# A nanobody against a bacterial 5-oxoprolinase subunit B family protein

The surface at issue on this bacterial 5-oxoprolinase subunit B family protein is built from strands and neighbouring loops. It mixes aromatic side chains and glycines with several arginines and a glutamate. All structures and binding effects described here are predicted by computation, and none is measured in a laboratory.

Target sequence: MAVVYDGPDLAEVAGQTGLSEAEVVAAHTATPWRVAFGGFAPGFAYLVGGDPRLRVPRRAEPRTTVPAGSVGLAGEFSGVYPRASPGGWQLIGRTDVVLWDLDREPPALLAAGATVRFVAVPA

Starting nanobody: QVQLQESGGGLVQAGGSLRLSCKASGILISIYDMTWYRQAPGKERELVALIGIGGNTYTVDSVKGRFTISRDNVQNTVYLEMNNLKPEDTAVYYCNAGGAGYARDYWGQGTQVTVSS

A model of the two together, with the target as the first chain:
């Protein structure tokens, strides 16, 4: 999955983990993530099995609107917001990948047990 | 006012079983992803099991096949059935109501589980 790592919380995640921003991106992209299961909204999947150095709490002040395609971290999870919504996950990047499409079979891109590898791409 | 109250913890011998309950008030658990966490002394809090709004479940490998998460939306209660308990399962167990699309999540105060060898 192609991701532009220009998320508004990337610097904060770097500070909390003791990593540089580049090291956060390297950690997020180097290890494949596994789909644990879907939740929250159609097309959303809780991703597990990533680099344990990326474990960060939710934001103290959540956002009223997280844009669709936002790539986030919270606890041991990563995930991609399939639609705009409120949220407190720390946002490290964005993707243009469509996670839920009723014209697709199955509609969800990310199925349980699937593996996701993130790839950093320029804006 | 939102409250999550865990119960059902206690002292049990290795190989034994416990059923934890998390009763919610002030929210409907049916619209949250519900999670059990645990924290052993001197360790970080860790995920144990999660049940999504649609009823799908996830259980971490260390307890897979031994622990089962479930929910009763009528009683507004989440359960953790723990079987074949081991001393390494000794921890305070916390219930969490949340989800990626919620601005905040809610935590219970925890219930102690102690497994003697």
């Amino acid at each position: 999955m192609a991701v532009v790592y220009d998320g508004p919380d990337l610097a904060e995640v770097a500070g909390q983990t003791g990593l540089s921003e580049a090291e956060v991106v390297a950690a997020h992209t180097a290890t494949p993530w596994r789909v644990a299961f879907g939740g929250f909204a159609p097309g959303f999947a809780y991703l597990v099995g990533g680099d344990p150095r990326l474990r960060v709490p939710r934001r103290a002040e959540p956002r009223t609107t997280v844009p669709a395609g936002s790539v986030g971290l919270a606890g041991e999870f990563s995930g991609v917001y399939p639609r705009a919504s409120p949220g407190g996950w720390q946002l490290i990047g964005r993707t243009d990948v469509v996670l839920w499409d009723l014209d697709r079979e199955p509609p969800a891109l990310l199925a349980a047990g699937a593996t996701v590898r993130f790839v950093a791409v320029p804006a | 006012q939102v409250q999550l109250q865990e119960s059902g913890g206690g002292l049990v011998q290795a190989g034994g079983s416990l059923r934890l309950s998390c009763k919610a008030s002030g929210i409907l658990i049916s619209i949250y992803d519900m999670t059990w966490y645990r924290q052993a002394p001197g360790k970080e809090r860790e995920l144990v099991a999660l049940i999504g709004i649609g009823g799908n479940t996830y259980t971490v490998d260390s307890v897979k096949g031994r622990f089962t998460i479930s929910r009763d939306n009528v009683q507004n209660t989440v359960y953790l059935e723990m079987n074949n308990l081991k001393p390494e399962d000794t921890a305070v167990y916390y219930c969490n109501a949340g989800g990626a699309g919620y601005a905040r999540d809610y935590w219970g105060q925890g219930t102690q589980v102690t497994v003697s060898s």

Residues are numbered sequentially along each chain, without an antibody numbering scheme. Each round makes replacements in the parent, the best design so far. The first parent is the starting nanobody, which the model cannot place reliably on the target.

Round 1. The binder changes L to Y at position 50 in CDR2 and Y to F at position 102 in CDR3. Neither original residue has known contacts. The variant ranks lower and is dropped. Its placement is also uncertain, so no structural reason can be given.

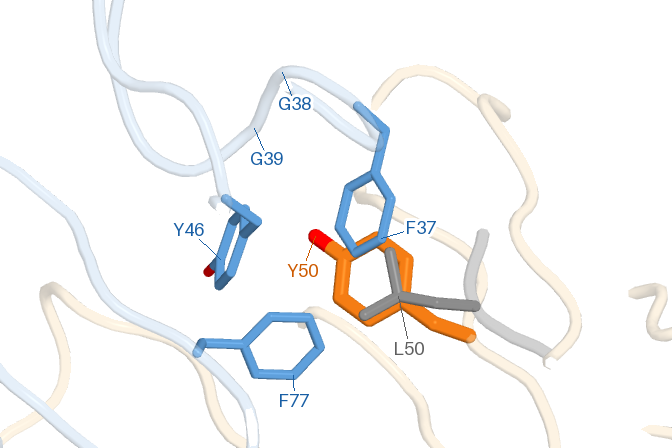
L to Y at position 50 near target F37, Y46 and F77, with the old side chain gray, the new one orange and target residues blue. Here and below, any dashes link polar atoms that lie close in one sampled model; the description keeps to bonds found in a majority of the models.

Round 2. The replacement is Y to F at position 58, a CDR2 site with no established partner. It is predicted to be neutral, and the parent stays. Removing the hydroxyl leaves the binding mode unresolved.

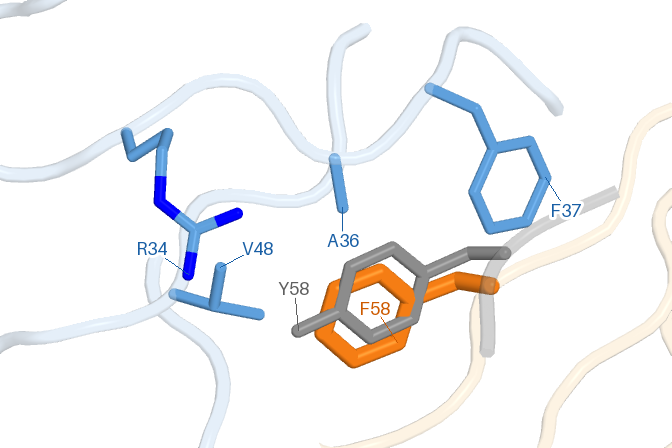
Y to F at position 58, with target R34, A36, F37 and V48.

Round 3. L to Y at position 50 returns, now with I to L at position 53 in CDR2, both without defined contacts. The pair comes out behind in the prediction and is discarded, still lacking a reliable placement. Y50 is common to both setbacks, but it is never tested alone.

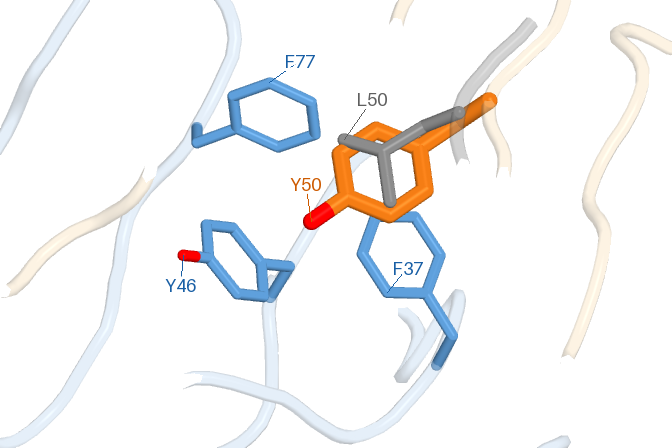
L to Y at position 50, beside target F37, Y46 and F77.

Round 4. CDR3 takes A to P at position 100 and G to N at position 101, where no contacts are yet assigned. Predicted affinity rises, and this variant becomes the parent. A defined complex appears: binder P100 nestles among target F40, F44, Y81 and W89, its backbone hydrogen-bonding to Y81, while binder N101 rests on target F40. Proline stiffens a loop and stacks well against aromatic rings, which may explain the gain, although N101 could share the credit.

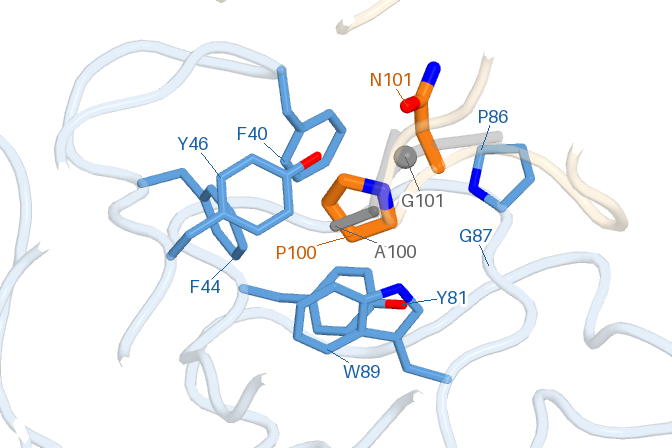
A to P at position 100 and G to N at position 101, with target F40, F44, Y81 and W89.

Round 5. The replacements are D to E at position 33 in CDR1 and L to I at position 50. Binder D33 lies against target G39 and Y46, hydrogen-bonding to Y46 and the F40 backbone; binder L50 also touches Y46. The ranking hardly moves, so the parent is kept. E33 reproduces the aspartate's contacts, and I50 leans on target F37 and F77 instead. Preserving each side chain's chemistry seems sufficient here.

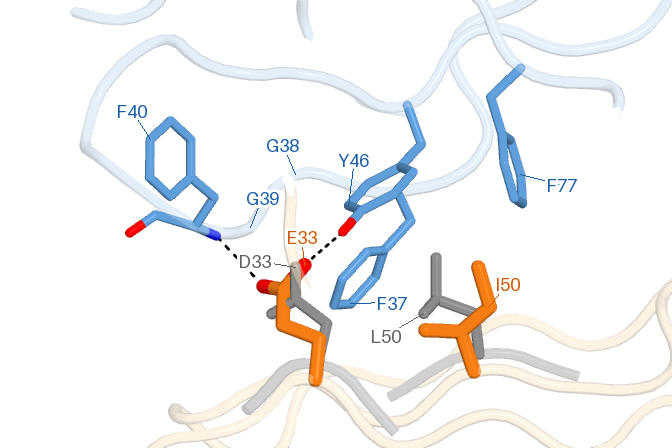
D to E at position 33 and L to I at position 50, with target F37, G39, F40, Y46 and F77.

Round 6. This round combines L to N at position 50, which contacts target Y46, with P to G at position 100, which sits in the aromatic cluster. The variant is much less likely to bind, by the model, and is rejected. No dependable complex remains. Losing proline's ring and rigidity is a plausible cause, though N50 may contribute.

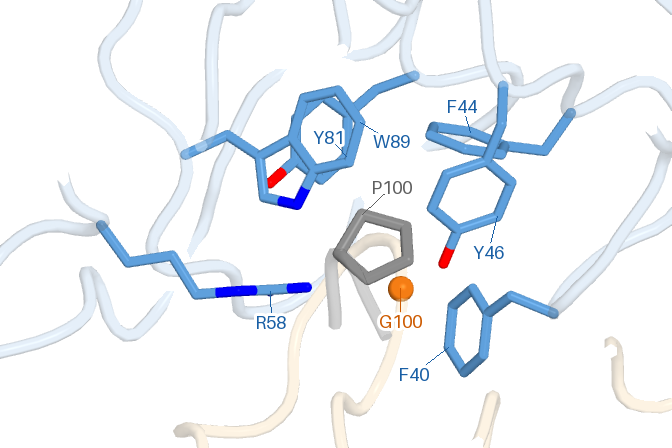
P to G at position 100, amid target F40, F44, Y46, Y81 and W89.

Round 7. CDR3 changes A to G at position 103, where the alanine touches target P62. The replacement is predicted to be beneficial and is carried forward. G103 only grazes target R58, R59, P62 and G88. Next door, the backbone of binder Y102 trades a hydrogen bond to target R58 for one to the G88 backbone. Glycine's freedom probably lets the loop settle into this pairing.

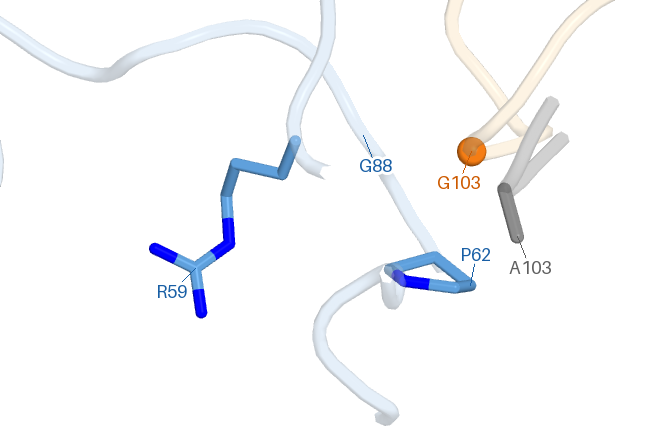
A to G at position 103, near target R59, P62 and G88.

Round 8. The binder takes Y to K at position 58 and P to V at position 100. Its Y58 covers target A36 and F37; its P100 contacts the aromatic cluster, now including Y46, and bonds through its backbone to Y81 and G88. Predicted affinity falls sharply, and the parent stands. The model can no longer dock the variant with confidence. Lysine brings charge to a nonpolar patch and valine lacks proline's ring, so either could be responsible.

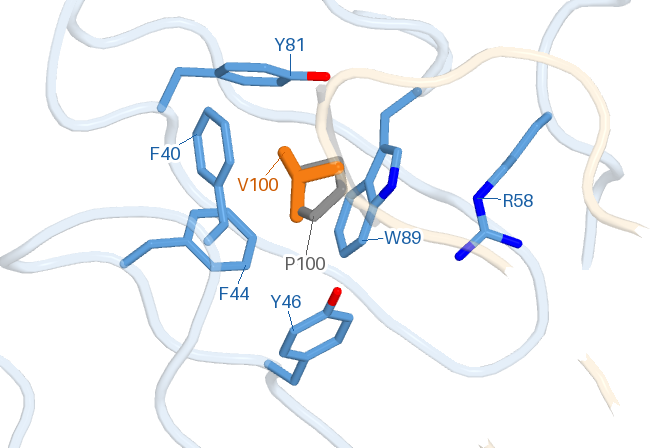
P to V at position 100, with target F40, F44, Y46, Y81 and W89.

Round 9. D to W at position 33 accompanies D to W at position 105 in CDR3. Binder D33 hydrogen-bonds to target Y46, and binder D105 forms a salt bridge with target R58. The variant ranks far lower and is set aside. Its position on the target is unresolved, perhaps because bulky indoles cannot replace the carboxylates' polar interactions.

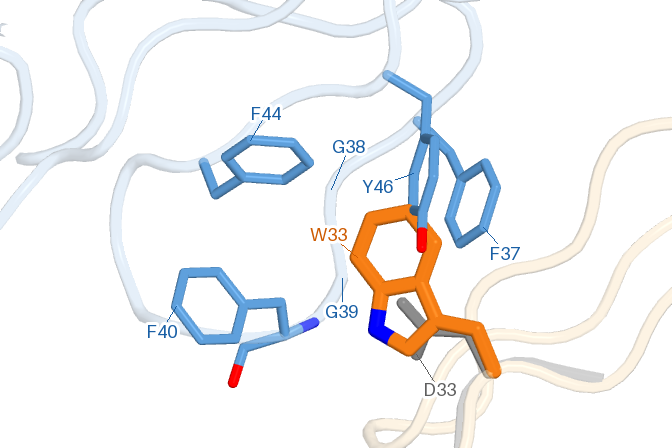
D to W at position 33, laid onto the earlier design's pose, with target G39, F40 and Y46.

Round 10. D to V at position 33 alters the hydrogen-bonding partner of target Y46, and P to I at position 100 alters the occupant of the aromatic cluster. The pair is predicted to be strongly deleterious and is not kept. No reliable complex emerges. Hydrophobicity alone apparently cannot do the work of both original residues.

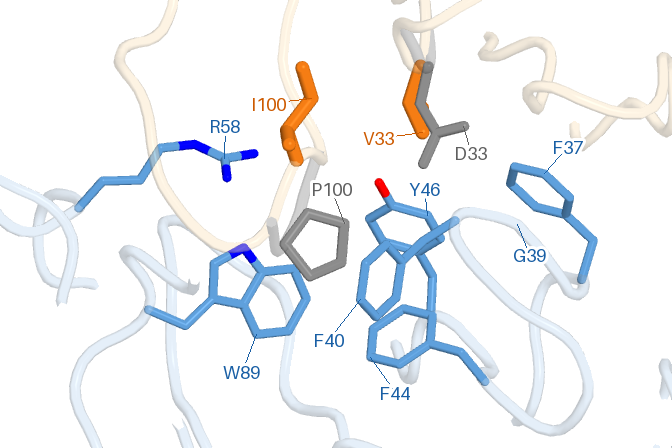
P to I at position 100 and D to V at position 33, laid onto the earlier design's pose, with target F40, F44, Y46 and W89.

Round 11. CDR2 receives I to V at position 53, which brushes target F40, and Y to V at position 58, which covers target A36 and F37. The variant comes out far behind in the prediction and is dropped. V53 has no lasting contact, and V58 retains only F37. Binder R104 gains a backbone hydrogen bond with target R59, but this seemingly cannot offset the reduced nonpolar coverage.

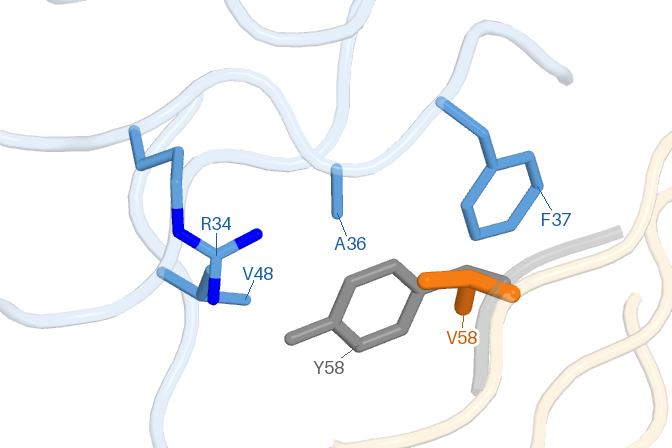
Y to V at position 58, with target A36, F37 and V48.

Round 12. The replacements are D to L at position 33, bonded to target Y46, and R to W at position 104 in CDR3, lightly touching target R59 and A60. Predicted affinity drops steeply, leaving the parent in place. The docking becomes uncertain. Leucine cannot accept the aspartate's hydrogen bond, and tryptophan may crowd the loop.

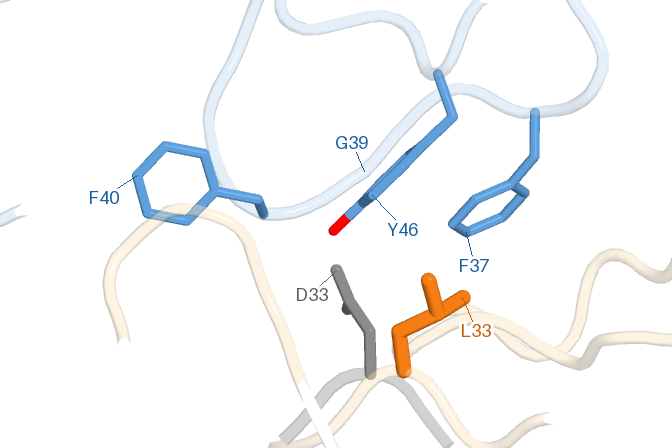
D to L at position 33, with target G39, F40 and Y46.

Round 13. Y to F at position 58, over target A36 and F37, is now paired with G to S at position 98, a CDR3 site without a persistent contact. The variant ranks higher and becomes the parent. F58 additionally reaches target V48, and S98 hydrogen-bonds to target R58, which loses its bond to the binder's G99 backbone. Binder D61 gains a salt bridge with target R34, and binder R104 pairs backbones with target R59. The serine hydroxyl may be the useful addition, but F58's earlier neutrality, in an undocked parent, does not settle the question.

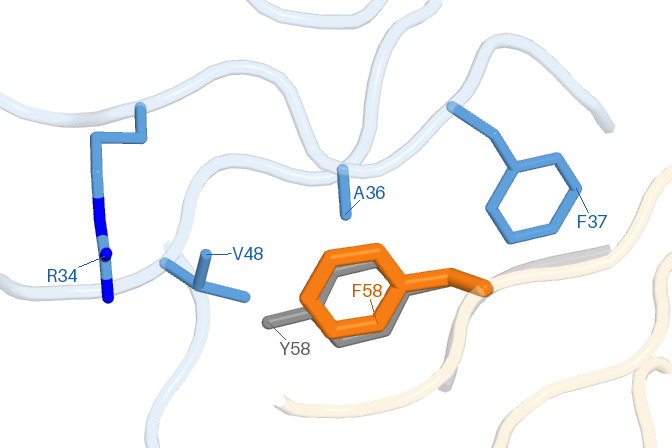
Y to F at position 58, beside target R34, A36, F37 and V48.

Round 14. G to N at position 54 in CDR2 joins Y to A at position 102. Binder G54 has no regular partner, while Y102 pairs backbones with target G88. By the model, binding becomes much less likely, and the variant is discarded. N54 skims target F37, and A102 keeps the G88 bond and adds a backbone bond to target R58. Despite other new contacts, binder Y37 loses its hydrogen bond to target E76, and binder D61 its bridge to target R34. These framework losses suggest an unfavorable shift of the whole nanobody.

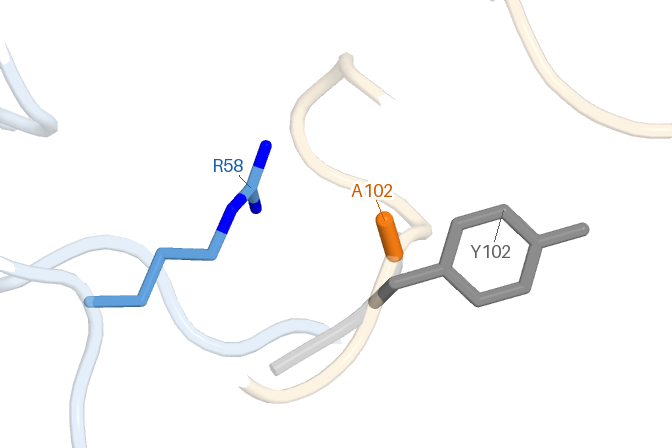
Y to A at position 102, near target R58.

Round 15. The binder changes D to E at position 105, the salt-bridge partner of target R58. Predicted affinity falls, so the aspartate stays. E105 keeps the bridge, but the backbone bonds from binder Y102 to target G88 and binder R104 to target R59 disappear. The extra methylene probably pushes the loop out of register.

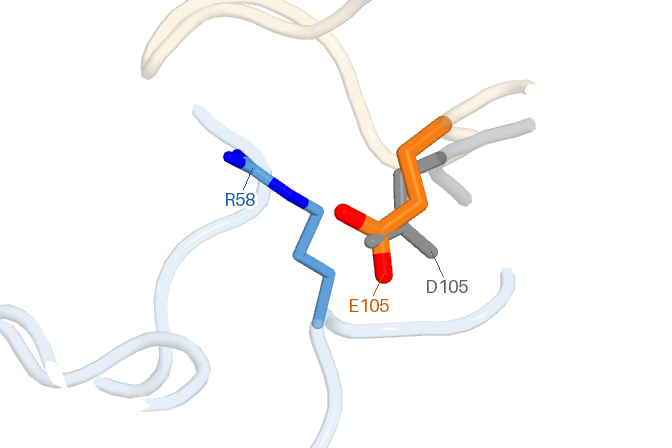
D to E at position 105, with target R58.

Round 16. The replacements are L to G at position 50 and R to G at position 104. Binder L50 contacts target F37, Y46 and F77, and binder R104 pairs backbones with target R59. The variant comes out far ahead in the prediction and is the new parent. G104 keeps that bond, while G50 scarcely meets target F37. Binder T35 now presses on F37 as binder N56 eases off it, and binder D33 regains target G39 and the F40 backbone. Removing leucine may allow a closer approach, and removing arginine may ease repulsion from target R58 and R59; the effects are not separated.

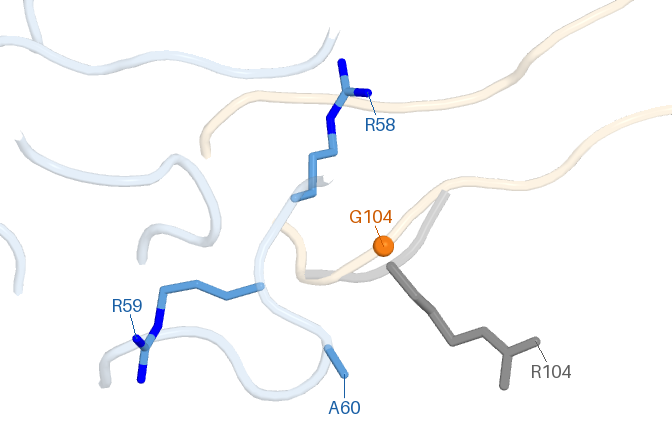
R to G at position 104, with target R58, R59 and A60.

Round 17. CDR3 takes G to Q at position 99, where glycine lightly contacts target Y46, R58 and W89. The replacement is predicted to be highly deleterious and is rejected. Q99 finds no stable partner, although binder N101 gains contact with target P86. The loop likely needs glycine's small size or backbone freedom here.

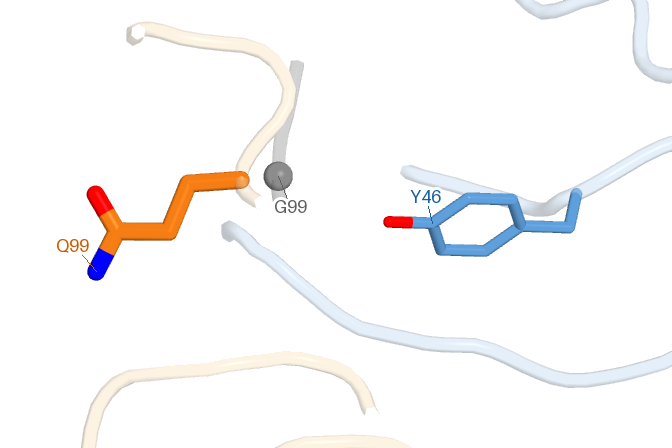
G to Q at position 99, near target Y46.

Round 18. F to V at position 58, over target A36 and F37, comes with G to D at position 103, which skirts target R59, A60, P62 and G88. The design ranks far lower and is not retained. It has no trustworthy placement. Either change could explain this, since both depart from features favored earlier: a ring at 58 and glycine at 103.

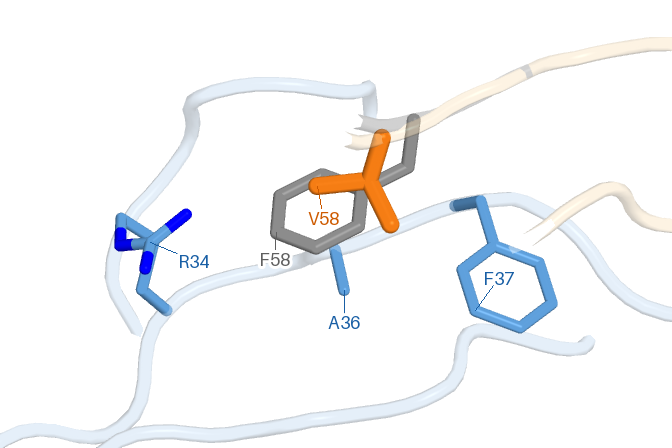
F to V at position 58, with target R34, A36 and F37.

Round 19. N to Q at position 56 in CDR2 is combined with N to W at position 101. Binder N56 grazes target F37 and G38, and binder N101 rests on target F40. Predicted affinity falls greatly, and the parent stands. Q56 lies against G38 and W101 against F40, but binder Y37 loses target E76. The larger side chains may tilt the nanobody away from that contact.

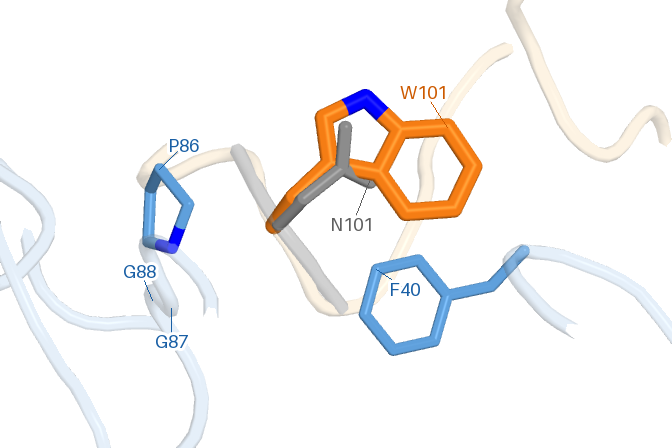
N to W at position 101, with target F40, P86, G87 and G88.

The best design overall comes from round 16. It carries G50, F58, S98, P100, N101, G103 and G104, ranks far above the start and has a confidently predicted interface.

Final nanobody: QVQLQESGGGLVQAGGSLRLSCKASGILISIYDMTWYRQAPGKERELVAGIGIGGNTFTVDSVKGRFTISRDNVQNTVYLEMNNLKPEDTAVYYCNASGPNYGGDYWGQGTQVTVSS

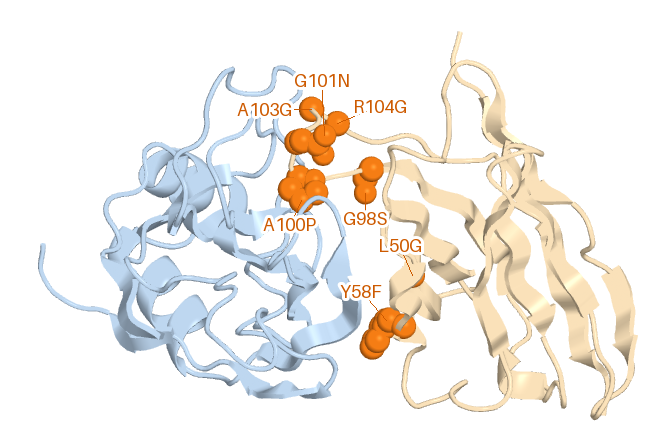
The whole final complex, with the target pale blue, the binder pale orange and side chains that differ from the start as orange spheres.

The predictions favor a binder that seats proline at position 100 among target F40, F44, Y46, Y81 and W89, with N101 against F40. Glycines at binder positions 99, 103 and 104 suit a loop that pairs its backbone with target G88 and R59. Target R58 is best met by the hydroxyl of binder S98 and the short carboxylate of binder D105.

Outside CDR3, the model prefers an acid at position 33 for target Y46 and the F40 backbone, and an aromatic ring at 58 over target A36 and F37. Glycine at 50 fits the best design, where binder T35 meets target F37. In the framework, binder Y37, E44, L47 and D61 engage target E76, R55, F77 and R34, respectively.

The predictions argue against nonpolar replacements at 33, giving up the proline at 100 or the ring at 58, lengthening the acid at 105, and adding bulk to CDR3. Many of these preferences rest on paired replacements, so they are firmest for positions 99, 103 and 105, each changed alone in a docked parent.